Scientist: The target is a type II toxin-antitoxin system VapC family toxin from an unclassified Rhizobium: MSVIIDTNVLVRAIVQDNAEEAERAMAVLAAHEVVIPNQTFCELIWVLGRVYKLSHGELIGVVSAWSDTEGVVVDTAAVAAGLAIMKRGGDFADGIVAFEGRRMGGSVLATFDRRAARILADEGNECILV

The starting antibody Fv, numbered sequentially along each chain, is: VH: EVQLQESGPSLVKPSQTLSLTCSVTGDSINILFWSWIRKFPGNKLEYMGYIIYRAGKDYHPSLKSRISITRDTSKNQYYLQLNSVTTEDTATYYCASFSRGVWGAGTTVTVSS VL: DIVLTQSPATLSVTPGDSVSLSCRASQSVDEYLHWYQQKSHESPRLLIKYAKELASGIPSRFSGSGSGTDFTLSINSVETEDFGMYFCQQSLQVFFTFGGGTKLEIK

Modelled complex:
């Protein structure tokens, strides 16, 4: 049986700042094959960076470790695209947005963010600045 | 207030295993990244590796063959083990949390006959 | 590995002088560059995060600038408590790297 994991369950398991919730979250993760959706990863990274002050490199480490964990199912191509953007200094979510949009038939990402557009373009994602 | 303190031997003989302890107070080591760094004579700093609870651990490629980082959550401690040391491993060793912005005071380890 | 090169290795100044310390990266680290101070027998102390953001409790005489490969730490009107080692650190990659340091010493 595969269990879809939301952001709060994953945060509790990783951060461990509430012992009772962490224990329950870990019990679910130990008992099942788990599925981590792209949105859960995007939200996790935001929480860990903003609330728990993880560095950019540490966030890469968290995503990489969880995506490589036995019994954890992820959208491997999407996660790889998100990580490729992060390794250039960009945001994971921008890589996910570009990847998912292209999979749905989009060809160009429109953004206000000049830095994001440059990083995305360096990875082969066409952008227009609005 | 988060505090880290390194402990272990100050002198280790070549070919032996260096074992250090980081004791953490004011926070749980189950939270986030916990790292080992060393500073060589001449002030060069090297990031040795990290451990995260449940998400795993990884080490700098130059050390992977002889390093181990482990933890004991019941003691709120994490550990460095470096096998087969040489005089080139003489350094001041720090434990650190970069997300908390704290380092230990460091412990100097000399590798000498 | 991303190599961080700091210059100068030593700065000798009189209290009240203003100084700038350089850190150059071998490849772009975007804004993921941080500055530390380490005095003798003390733990490293975070001064500037993300190239420009003053860390909590750090005096406003400290400031940072730069992005990409070239970064500067500035101290406006050095005080006697500022003497010590300063080093930069990148956090773009999970295995952080550090500069060789600049020693700020009294003239």
């Amino acid at each position: 049986m595969s269990v879809i994991i939301d952001t709060n369950v994953l945060v509790r398991a990783i951060v461990q700042d509430n012992a009772e919730e962490a224990e329950r979250a870990m019990a679910v993760l130990a008992a099942h094959e788990v599925v981590i959706p792209n949105q859960t990863f995007c939200e996790l990274i935001w929480v860990l960076g903003r609330v728990y002050k993880l560095s950019h490199g540490e966030l890469i480490g968290v995503v990489s470790a969880w995506s490589d964990t036995e019994g954890v199912v992820v959208d491997t191509a999407a996660v790889a695209a998100g990580l490729a953007i992060m390794k250039r200094g960009g945001d994971f979510a921008d890589g996910i947005v570009a990847f998912e949009g292209r999979r749905m038939g989009g060809s160009v990402l429109a953004t206000f963010d000049r830095r994001a557009a440059r990083i995305l373009a360096d990875e082969g994602n066409e952008c227009i600045l609005v | 207030e988060v505090q880290l303190q390194e402990s272990g031997p100050s002198l280790v003989k070549p070919s032996q295993t260096l074992s250090l302890t980081c004791s953490v107070t004011g926070d749980s080591i189950n939270i986030l990244f916990w790292s080992w760094i060393r500073k060589f004579p001449g002030n060069k700093l090297e990031y040795m590796g990290y451990i995260i609870y449940r998400a795993g651990k990884d080490y700098h490629p130059s050390l992977k063959s002889r390093i181990s980082i482990t933890r004991d959550t019941s003691k709120n401690q994490y550990y460095l083990q470096l096998n087969s040391v040489t005089t080139e491993d003489t350094a001041t060793y720090y434990c650190a949390s970069f997300s908390r912005g704290v380092w230990g005071a460091g412990t100097t380890v000399t590798v000498s006959s | 590995d991303i190599v961080l090169t700091q210059s100068p290795a030593t700065l000798s100044v009189t209290p009240g002088d203003s100084v700038s310390l350089s850190c150059r990266a071998s490849q772009s680290v975007d804004e993921y560059l941080h500055w530390y101070q380490q005095k003798s027998h003390e733990s490293p102390r975070l001064l500037i995060k993300y190239a420009k953001e003053l860390a909590s409790g750090i005096p406003s005489r400290f400031s940072g600038s730069g992005s990409g490969t070239d970064f500067t730490l500035s101290i406006n009107s050095v005080e006697t408590e500022d003497f010590g080692m300063y080093f930069c650190q990148q956090s773009l990659q999970v295995f952080f790297t550090f500069g060789g340091g600049t020693k700020l010493e009294i003239k």

Colleague: All structures and binding changes here are computed predictions, not laboratory measurements.

Scientist: What does VH I31E+L32A+Y53G with VL S91L do?

Colleague: VH I31 grazes target V15, VH L32 meets target Y52 and L54, VH Y53 meets target Q16, and VL S91 shares a backbone hydrogen bond with target G57. The design ranks far lower, with no reliable pose. Lost packing may contribute.

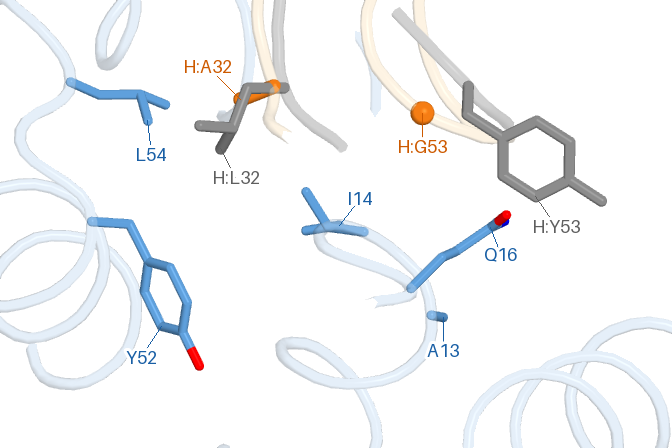
VH L32A+Y53G near target Q16, Y52 and L54, with old side chains gray, new ones orange and target residues blue. Throughout, dashed lines are the polar contacts of just the one model drawn; the text follows the consensus of the predictions, so the two can differ.

Scientist: And VL Y32V+Y50F?

Colleague: VL Y32 packs against and hydrogen-bonds to target H56 and the G89 backbone, while VL Y50 skims target L54 and S55. Predicted affinity falls sharply. The pose is uncertain, but valine lacks the ring and hydroxyl those contacts use.

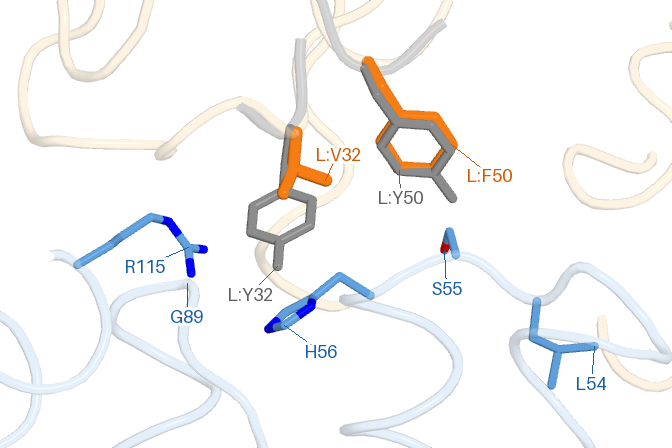
VL Y32V+Y50F near target L54, S55, H56 and G89.

Scientist: What about VH F33L+S99V with VL L92N+F96L?

Colleague: VH F33 rests on target E58 and G61, VH S99 on target L54, and VL F96 on target E58. VL L92 brushes the surface around target H56 and G89. The set is predicted to be very harmful, and without a dependable pose the cause is unclear.

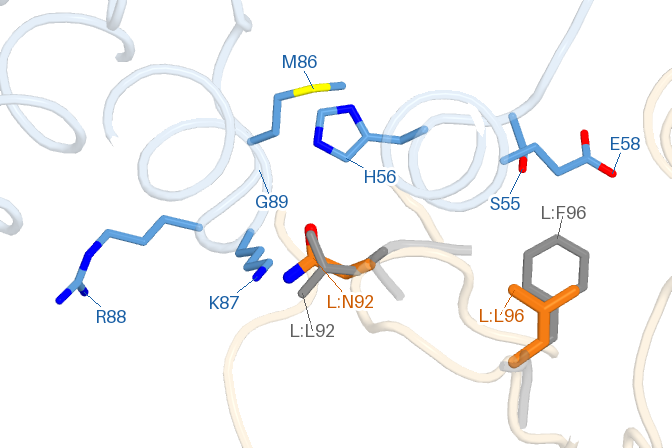
VL L92N+F96L, laid onto the parent's pose, near target H56, E58 and G89.

Scientist: How does VH N30T+R54F fare?

Colleague: VH N30 touches target Q16, and VH R54 target M26. The pair is predicted to boost binding and becomes the parent. Threonine keeps its contact, phenylalanine reaches target M26, L29 and W66, and VL F96 gains target S55. An aromatic ring probably suits that hydrophobic patch better than charged arginine, though neither mutation is tested alone.

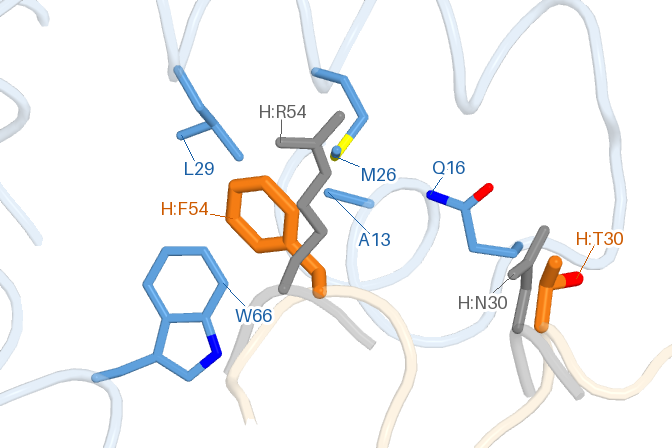
VH N30T+R54F near target Q16, M26, L29 and W66.

Scientist: And VH I29S+L32V+Y53T with VL Q93S?

Colleague: VH I29 has no steady contact, VH L32 lies against target I14 and L54, VH Y53 against target Q16 and M26, and VL Q93 grazes target G57. This design ranks higher and is carried forward. VH S29 now meets target D17, and the other three keep their partners except M26. VH T30 gains target Y52 and VH I52 gains target V62, while VH F33 loses target L54 and VL F96 loses target S55. Smaller side chains may let the VH loops settle closer.

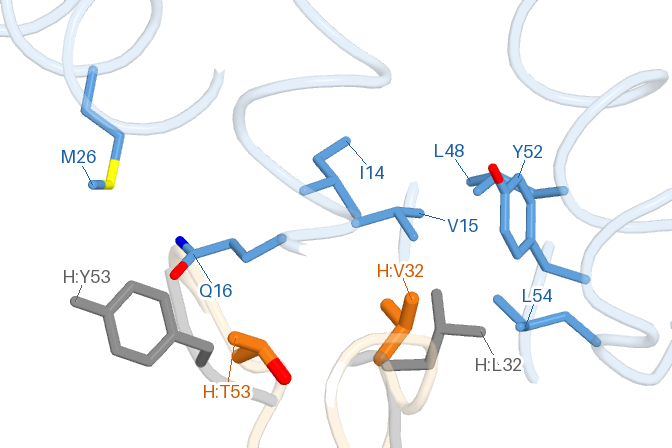
VH L32V+Y53T near target I14, Q16, M26 and L54.

Scientist: What happens with VH V32Y+F33K and VL V94Q?

Colleague: VH V32 contacts target I14 and L54, VH F33 target E58 and V62, and VL V94 target G57. The mutations are expected to reduce affinity greatly, and no trustworthy pose emerges. Added bulk and polarity may disrupt largely nonpolar packing.

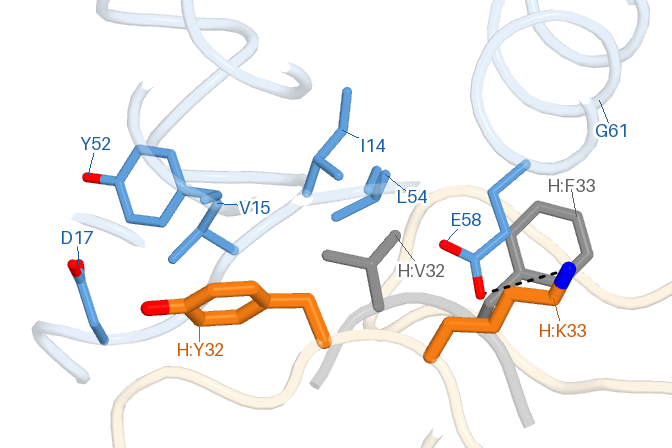
VH V32Y+F33K near target I14, L54 and E58.

Scientist: And VH F33Y+S99L with VL S91R?

Colleague: VH F33 sits on target E58 and V62, VH S99 on target K53 and L54, and VL S91 bonds to the target G57 backbone. Predicted affinity drops steeply. The placement is unresolved, but all three side chains grow, so crowding is plausible.

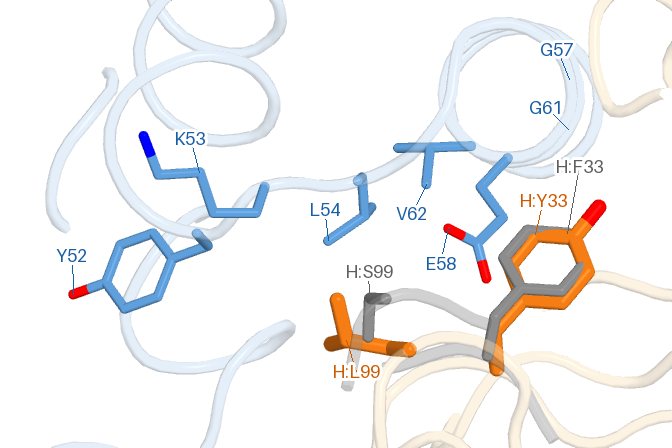
VH F33Y+S99L near target K53, L54, E58 and V62.

Scientist: How about VH I52L with VL Y32V+L92V+S93N?

Colleague: VH I52 touches target V62, VL Y32 hydrogen-bonds to target H56, G89 and R115, and VL L92 and S93 sit loosely by target G57. The design ranks far below the parent. VL V92 packs against target H56 and VL S91 bonds to target S55, but VH L52 leaves target V62, VH S99 and VL V94 lose their packing, and the tyrosine's bonds vanish. Those losses probably outweigh the gains.

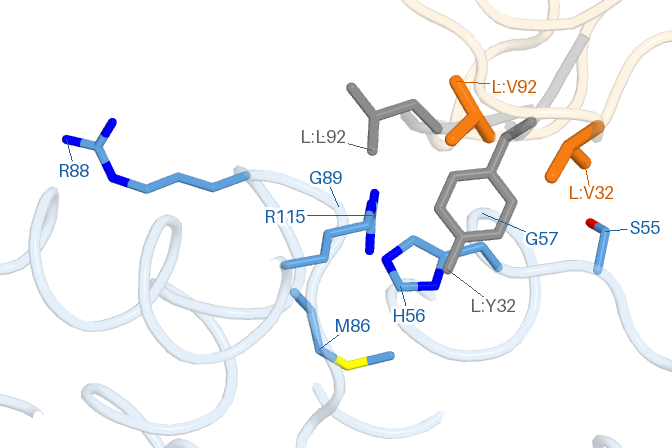
VL Y32V+L92V near target H56, G89 and R115.

Scientist: What of VH S99A with VL L92P+S93N?

Colleague: VH S99 adjoins target K53 and L54, and both VL residues brush target G57. The set is predicted to diminish binding severely, leaving no credible pose. Proline might distort the loop beside the backbone bond of VL S91.

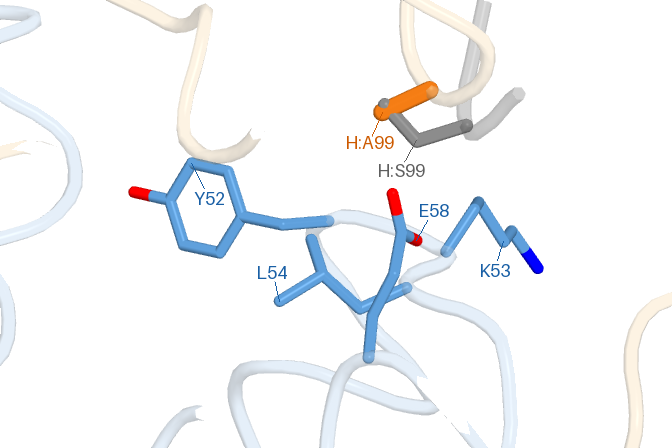
VH S99A near target K53, L54 and E58.

Scientist: And VH V32Y+T53V+S99G with VL Y32F?

Colleague: VH V32 meets target I14 and L54, VH T53 target Q16, and VH S99 target K53 and L54. VL Y32 bonds to target H56, G89 and R115. The combination is predicted to be very harmful. VH V53 and VL F32 still pack, but the hydroxyl's bonds disappear, and VH Y32 and G99 make only glancing contact. Any of these losses could matter.

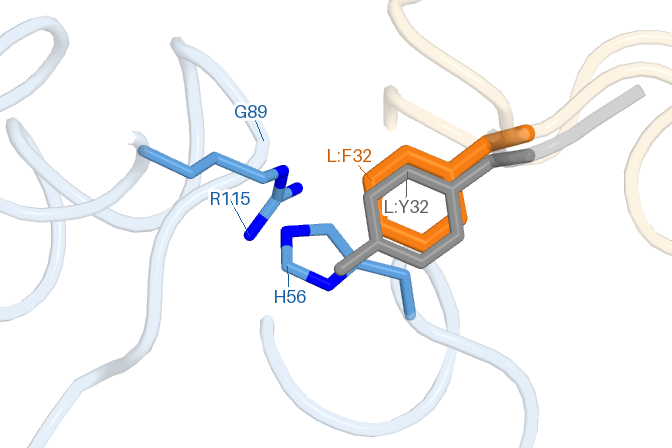
VL Y32F near target H56, G89 and R115.

Scientist: What does VH S29T+F33R with VL F96Y do?

Colleague: VH S29 touches target D17, VH F33 target E58 and V62, and VL F96 target E58. Predicted affinity falls a long way, with no clear pose. As with lysine, a positive charge near target E58 may be a poor substitute for the ring of VH F33.

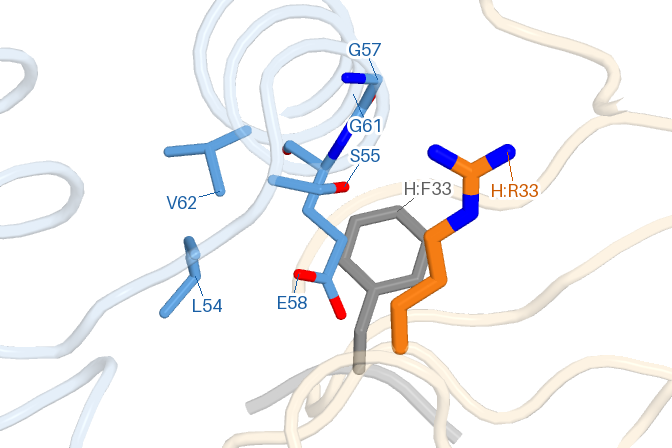
VH F33R near target L54, E58 and V62.

Scientist: And VH Y50L+F98K with VL D30T?

Colleague: VH Y50 skims target G61, VH F98 skims target E58, and VL D30 forms a salt bridge with target R115. This design ranks much lower and cannot be placed reliably. Losing the bridge may hurt, or the two aromatics may support the binder's own loops.

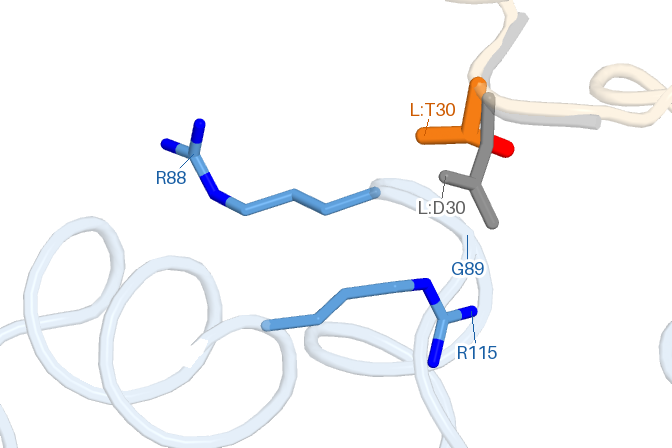
VL D30T, laid onto the parent's pose, near target R88, G89 and R115.

Scientist: What about VH A55G+R100N+G101N?

Colleague: VH A55 grazes target A65, and the others have no steady contact. The mutations are expected to enhance affinity, giving a new parent. None of the new residues holds a contact, but VH F33 regains target L54, VL F96 regains target S55, and VL V94 shifts from target G57 to I60. The effect is presumably indirect, perhaps through loop shape.

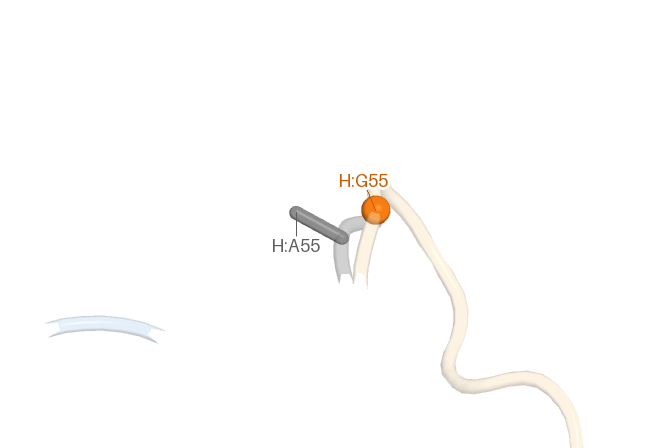
VH A55G, with no target residue close enough to draw.

Scientist: And VH G56A with VL K52S+F96S?

Colleague: VH G56 brushes target A65, VL K52 has no stable partner, and VL F96 rests on target S55 and E58. The set is predicted to be harmless but no gain, so the parent stays. VL S96 loses both contacts, suggesting that ring is dispensable here. VH T53 leaves target Q16, and VH F54 trades target A13 and L29 for I14 and A65.

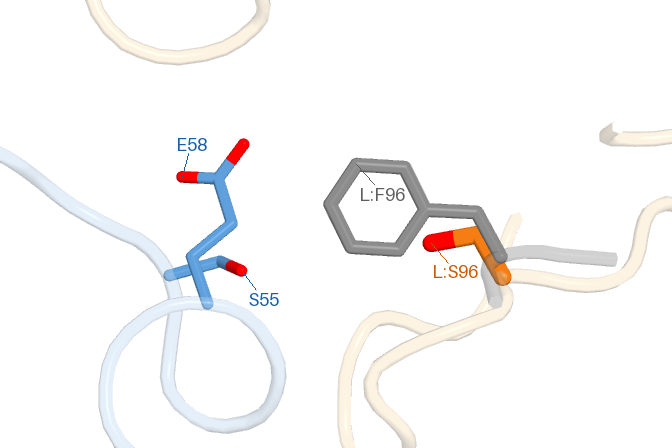
VL F96S near target S55 and E58.

Scientist: How does VL D30Q+V94L fare?

Colleague: VL D30 pairs with target R115, and VL V94 touches target I60. Predicted affinity is about level, and the parent is kept. Glutamine bonds to the target R88 backbone and packs against G89, leucine meets target G57, and VL L92 gains a backbone bond there. These may offset the lost salt bridge.

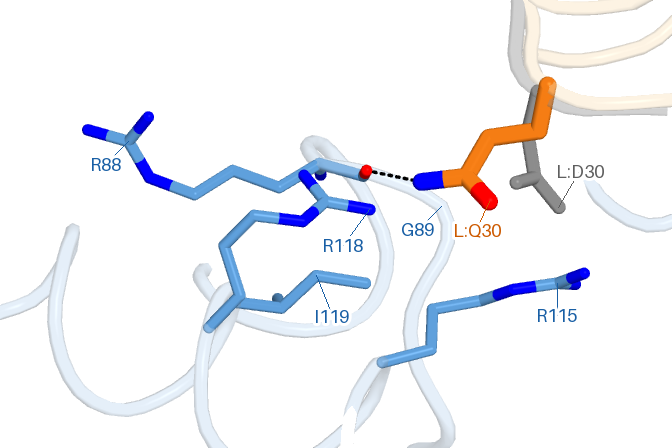
VL D30Q near target R88, G89 and R115.

Scientist: Which design is best overall?

Colleague: The one carrying VH I29S+N30T+L32V+Y53T+R54F+A55G+R100N+G101N, with VL unchanged. It ranks far above the start and has a confidently predicted interface: VH: EVQLQESGPSLVKPSQTLSLTCSVTGDSSTIVFWSWIRKFPGNKLEYMGYIITFGGKDYHPSLKSRISITRDTSKNQYYLQLNSVTTEDTATYYCASFSNNVWGAGTTVTVSS VL: DIVLTQSPATLSVTPGDSVSLSCRASQSVDEYLHWYQQKSHESPRLLIKYAKELASGIPSRFSGSGSGTDFTLSINSVETEDFGMYFCQQSLSVFFTFGGGTKLEIK

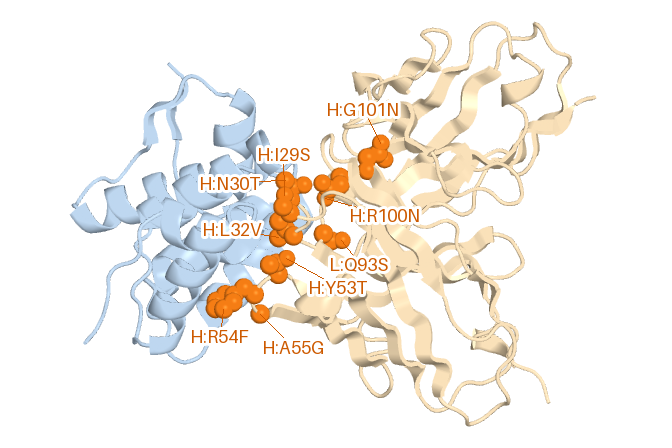
The final complex, with the target pale blue, the binder pale orange and mutated side chains as orange spheres.

Scientist: So what does this target want from a binder?

Colleague: The mutations come in groups, so individual preferences are inferences. The predictions favor an aromatic at VH 54 against target M26, L29 and W66, with compact residues at VH 29, 30, 32 and 53 around target I14 to D17, Y52 and L54. They favor keeping VH F33 on target L54, E58 and V62, VH I52 on target V62, and serine at VH 99. In VL, they favor the ring and hydroxyl of Y32 at target H56 and G89, and the S91 backbone bond to target G57, while positions 30, 94 and 96 tolerate some substitutions. Designs with positive charge at VH 33, tyrosine at VH 32, bulk at VL 91, or a replacement for VH S99 or VL Y32 all rank far lower, so those changes are best avoided.